# Substitutions in a minibinder against a Streptomyces SMI1 / KNR4 family protein

Target sequence: MQGRWRWEGDGADLADLSRLAEPFPDRGPDPKLLDDLLAQRPEEEDFDDIEDFDDAIEAWDERWEAVMFAPERTVGAIVISHLGCAQREWLIISGSNRGTIWSDCRVDDVDLAPLLDDDSAPVTFARWYTDWLEKAERTALSAL

Starting binder: MKKFRLDLPGVGVVEVNVEEDEGIQLADDVHIMSKKLKDEDGDDVYTVVVMVRNDDGTVTVFSVIEDKDGVSASEAVIPLN

All structures and binding effects described here are computed, and none has been measured.

## The sheet facing target W132 and H82

The first mutant combines G23V and S63R. Binder G23 grazes target W132, while S63 hydrogen-bonds to the backbone of target V79. The pair is predicted to impair binding, and no reliable pose emerges. Arginine may be too long to replace serine's short-range bond.

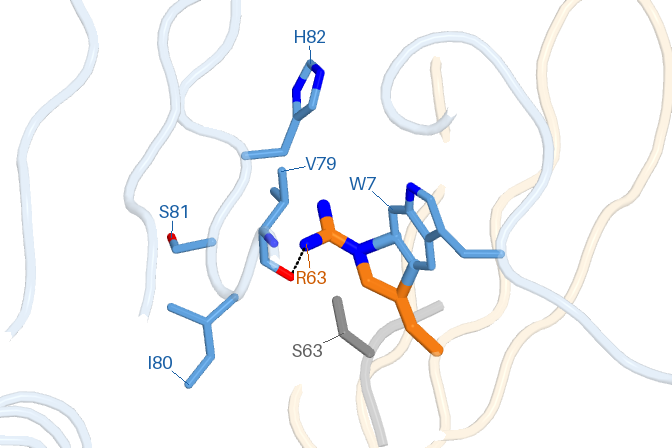
S63R near target V79 and H82, with the old side chain gray, the new one orange and target residues blue. Only one of the repeated predictions is pictured each time, with dashes for its possible hydrogen bonds; the discussion ignores those that don't recur across predictions.

Next come I32L, at a slight contact with target W132, and V45Q, where valine rests against target H82. Together they are expected to reduce affinity. The placement becomes uncertain, perhaps because flexible, polar glutamine supports the histidine ring less well.

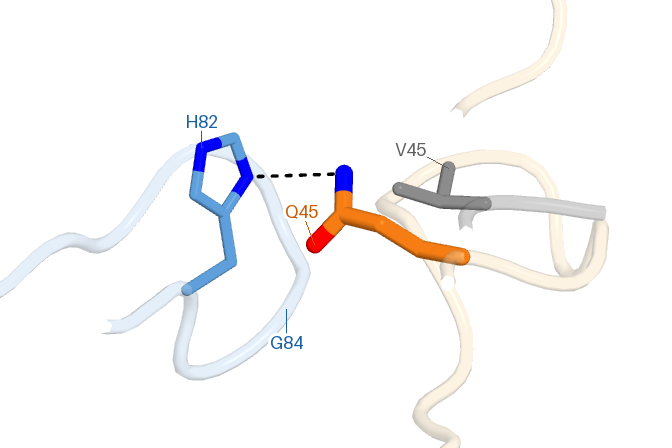
V45Q beside target H82 and G84.

I24K changes a residue that brushes target W132, and M33W replaces a methionine lying against target W128 and W132. Predicted binding is impaired, with no dependable model of the complex. A third tryptophan could crowd those two rings.

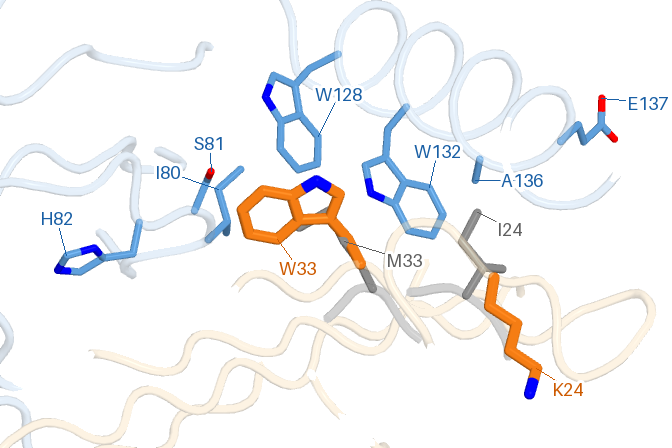
M33W and I24K near target W128, W132 and A136.

I24Q revisits that light W132 contact, alongside K38E, which reverses a charge skimming target G84 and C85. This mutant is expected to reduce affinity and lacks a clear pose. The target is acidic overall, so added negative charge may be unwelcome.

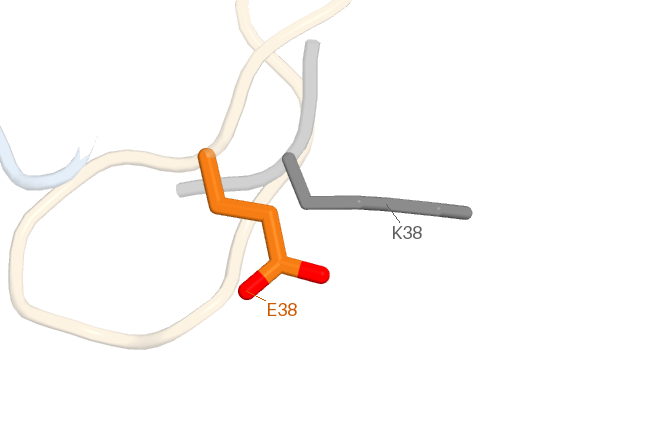
K38E, with no target residue close enough to draw.

## The periphery and the patch around target F125

D7N and S34D alter binder strand positions without steady target contacts. The prediction is impaired binding and an unresolved placement, which the contacts do not explain.

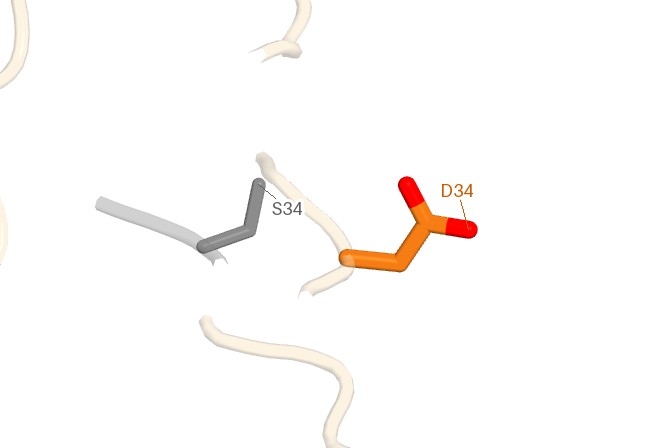
S34D laid onto the earlier pose, with no target residue close enough to draw.

E22R sits in a binder loop with no lasting contact, whereas V61T changes a valine pressed against target F125. The combination is expected to reduce affinity and docks unreliably. Threonine keeps valine's shape, but its hydroxyl may be poorly satisfied beside a phenyl ring.

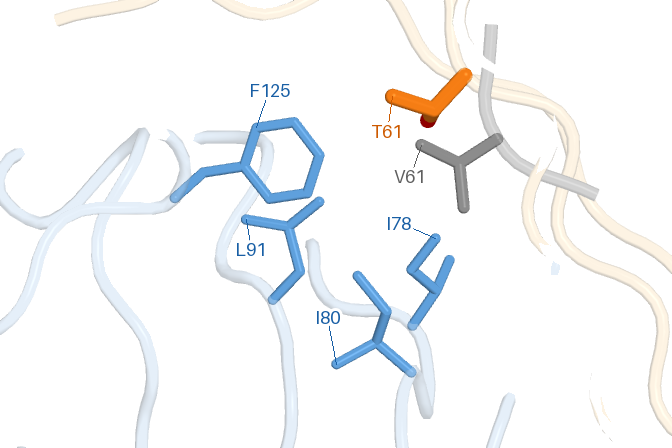
V61T among target I78, I80, L91 and F125.

The next mutant carries D7A, R53Y and F62R. Of the original binder residues, only R53 reaches the target, grazing Y129. These substitutions are predicted to impair binding, leaving no trustworthy pose. Losing a hydrophobic strand residue might unsettle the binder's own fold.

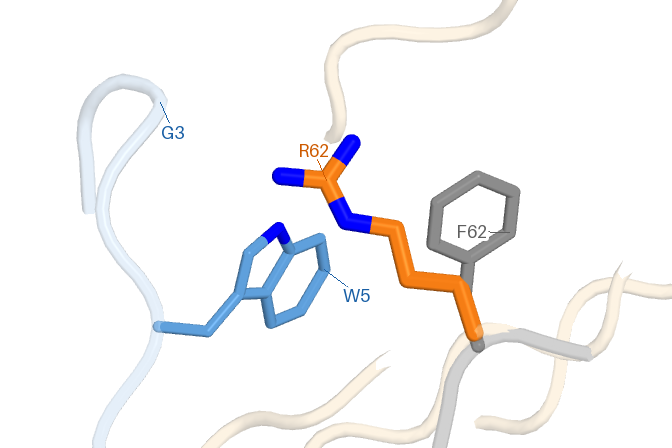
F62R laid onto the earlier pose, near target G3 and W5.

M33F, R53W and S63Y place aromatics at binder positions that meet target W128 and W132, Y129, and the V79 backbone, respectively. Affinity is expected to fall, and the complex is poorly defined. So much added bulk could hold the sheet away from the target.

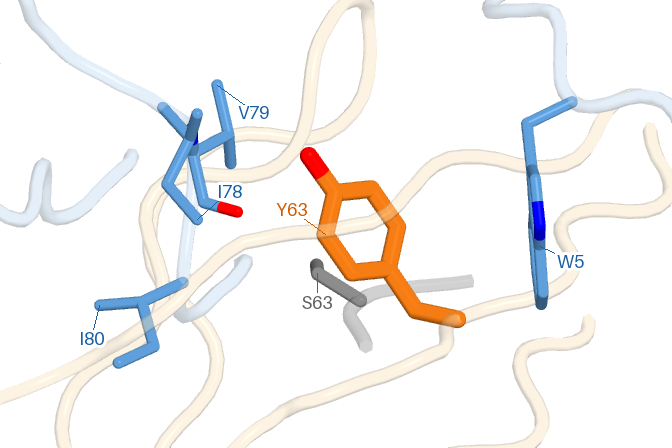
S63Y laid onto the earlier pose, near target I78, V79 and I80.

M51I is paired with V61T. Both old residues touch target F125, and M51 also reaches target W128 and Y129. The mutant is predicted to impair binding and finds no convincing orientation. Branched isoleucine may lack methionine's reach, although V61T could account for the loss.

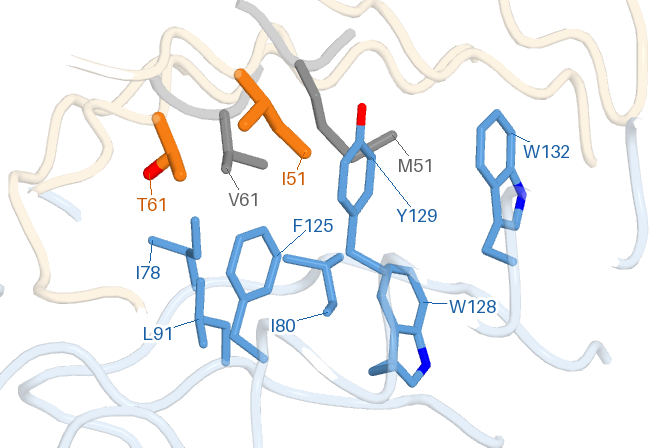
M51I and V61T facing target F125, W128 and Y129.

M33W and M51N replace both methionines on the target's aromatic patch, while K35Y changes a faint contact with target S81, H82 and L83. Reduced affinity is expected, again without a credible pose. Asparagine seems a poor partner for these rings. With such varied substitutions all blurring the model, the starting interface may simply be marginal, and it remains the current lead.

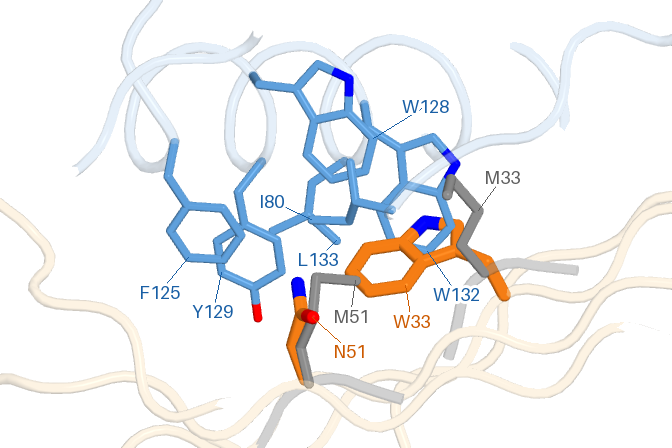
M33W and M51N laid onto the earlier pose, near target F125, W128, Y129 and W132.

## The binder's end strand and target H82 and L83

L37V shortens a side chain lying on target H82 and L83, and A73K lengthens one touching target W5. This pair is expected to enhance affinity greatly and becomes the current lead. V37 keeps the L83 contact, while K73 only brushes target W7, E8 and L17. Binder I78 gains target I93, but binder T47 and S74 lose their packing on H82 and L17, respectively. Valine favors strands and lysine may suit the acidic surroundings, though the contacts hardly explain a gain this large.

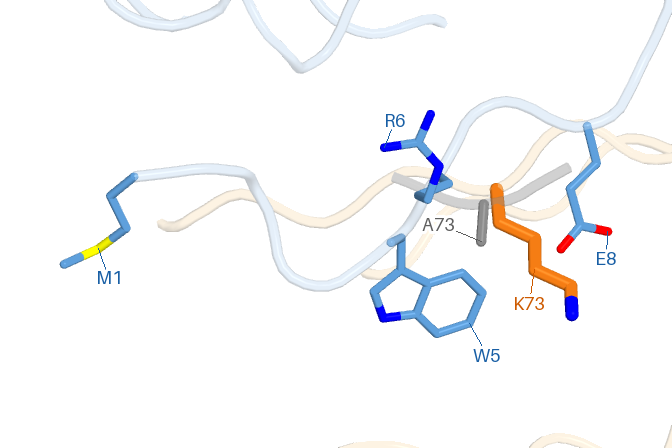
A73K near target W5, R6 and E8.

V61Y and I78N both affect binder contacts with target F125, and I78 also nestles against target L91, I93, R98 and G99. They are predicted to impair binding severely, and the model loses its defined pose. Tyrosine may overfill one site while asparagine strips nonpolar surface from the other.

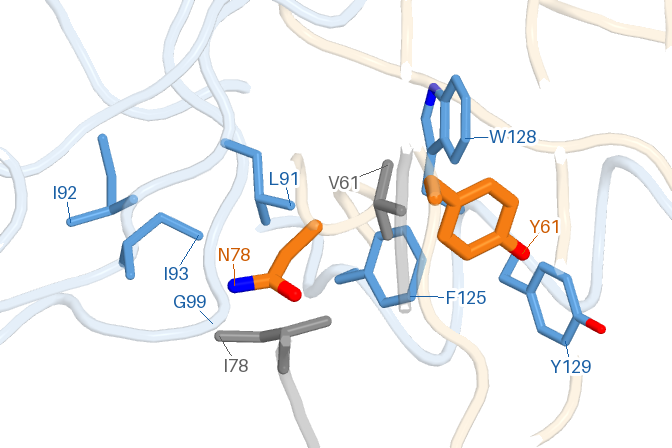
I78N and V61Y laid onto the earlier pose, near target L91, I93 and F125.

E22K and D69S remove binder loop acids that graze target W132 and D10, respectively. Predicted affinity is essentially unchanged, so neither is kept. K22 still skims W132, S69 has no steady partner, and binder G23 gains a backbone hydrogen bond with target E137. These loop side chains probably contribute little.

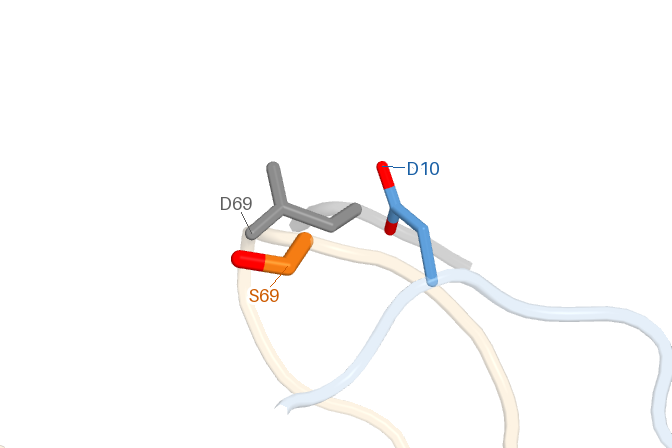
D69S beside target D10.

V37S changes the valine on target L83, and K73V replaces the lysine lightly touching target W7, E8 and L17. The mutant is expected to reduce affinity. S37 bonds to the target H82 backbone, V73 meets target W5, and binder L6, D7 and K38 gain contacts. However, binder K35 loses its hydrogen bond to target S81, and binder I65 slips off H82. The new contacts apparently cannot repay the losses.

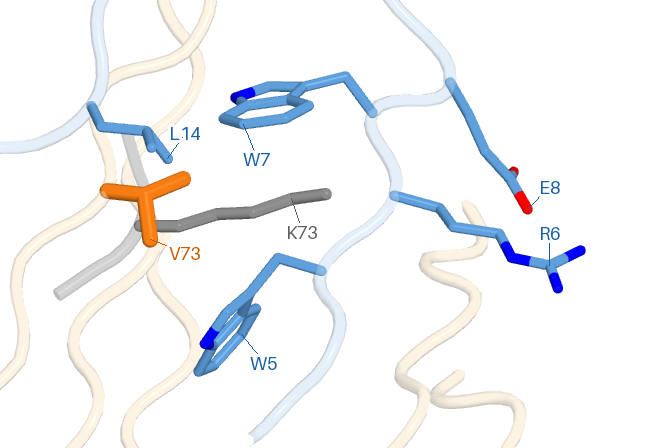
K73V near target W5, W7 and E8.

## Target I80 to H82 and the neighboring helix

T47N and V49L modify the binder's central sheet, where T47 lightly touches target I80, S81 and H82, and V49 just reaches I80. They are predicted to improve binding, and both join the current lead. N47 rests on H82 and hydrogen-bonds to its backbone, while L49 bridges target I80 and W128. Binder M51 and V59 also gain packing on target W128 and Y129, respectively. Slightly longer side chains probably close gaps here.

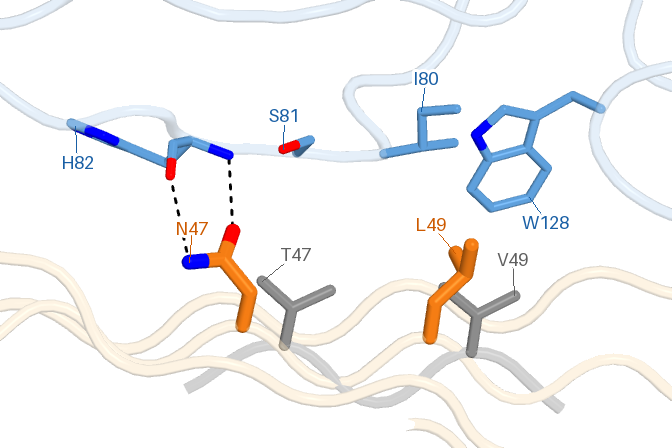
T47N and V49L against target I80, H82 and W128.

V37T and K73Y alter residues that now lean on target L83 and W5, respectively. Affinity is expected to drop. T37 retains L83 and bonds to the target H82 backbone, but Y73 merely grazes target L17. As with V37S and K73V, either the hydroxyl or the loss of lysine could be responsible.

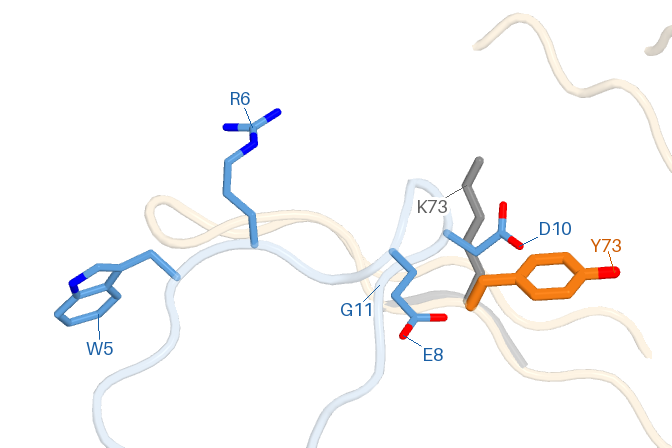
K73Y near target W5, R6 and E8.

E20S and K68L change binder loop residues with no steady contacts, and M33K replaces the methionine on target W128 and W132. The trio is expected to enhance affinity and becomes the current lead. S20 and L68 remain unengaged, while K33 keeps both tryptophans. Binder I24 now meets target W132 and A136, and binder L26 also reaches A136, although binder I78 loses target I93 and binder P79 loses target R98. Lysine is slender like methionine and could add a cation–π interaction, but its share of the gain is not isolated.

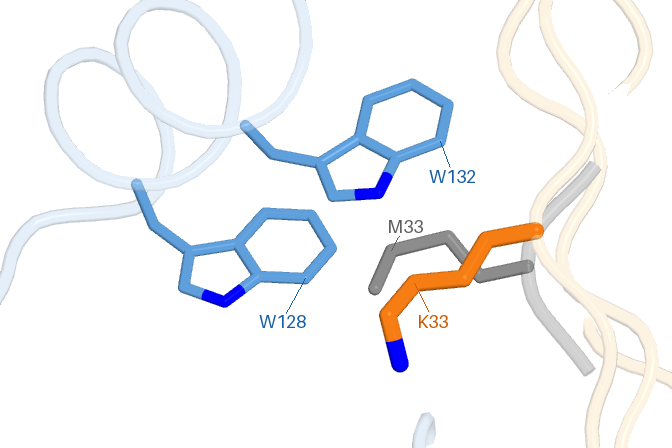
M33K beside target W128 and W132.

R53L replaces an arginine lying on target Y129, and I78V trims the contact with target R98, G99 and F125. The pair is predicted to impair binding. L53 has no stable partner, V78 touches target L91 and I93 instead, and binder I24 and L26 lose their newly gained helix contacts. Both shorter side chains may lack the necessary reach.

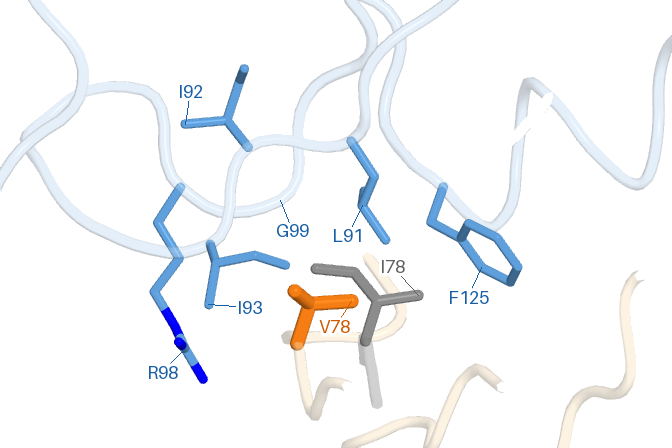
I78V among target L91, I93, R98 and F125.

## The assembled interface

The best design carries E20S, M33K, L37V, T47N, V49L, K68L and A73K. It has a confidently modelled interface and is predicted to bind far better than the start.

Final binder: MKKFRLDLPGVGVVEVNVESDEGIQLADDVHIKSKKVKDEDGDDVYNVLVMVRNDDGTVTVFSVIEDLDGVSKSEAVIPLN

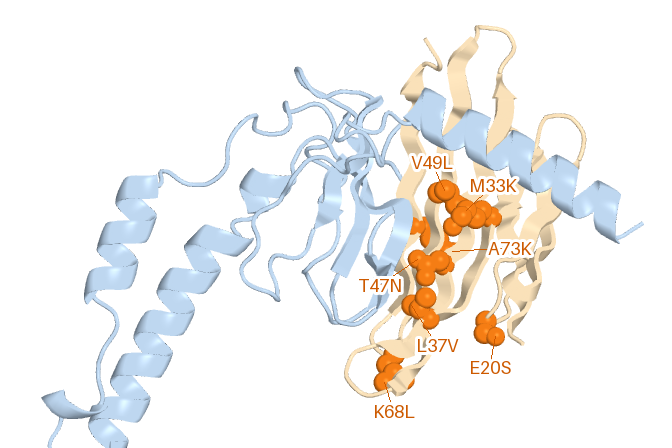
The final complex, with the target pale blue, the binder pale orange and substituted side chains as orange spheres.

The predictions favor a sheet that covers target F125, W128, Y129 and W132 with mostly nonpolar side chains: binder L49, M51, V59, V61, I78 and L80. Slender K33 and long R53 lie on the same rings, H31 hydrogen-bonds to Y129, and I24 and L26 extend coverage to target A136.

Along target V79 to L83, they favor compact polar residues that reach the backbone, binder S63 and N47, flanked by nonpolar V37, V45 and I65. At the edge, binder D69, V71 and K73 make backbone hydrogen bonds with target D10, E8 and R6, with lysine the favored residue at 73.

The predictions argue against aromatics at binder positions 33, 53, 61 and 63, polar replacements at 37, 45, 51, 61 and 78, and shortening R53 or I78. Every substitution was tried in combination, so these preferences are inferences rather than isolated effects.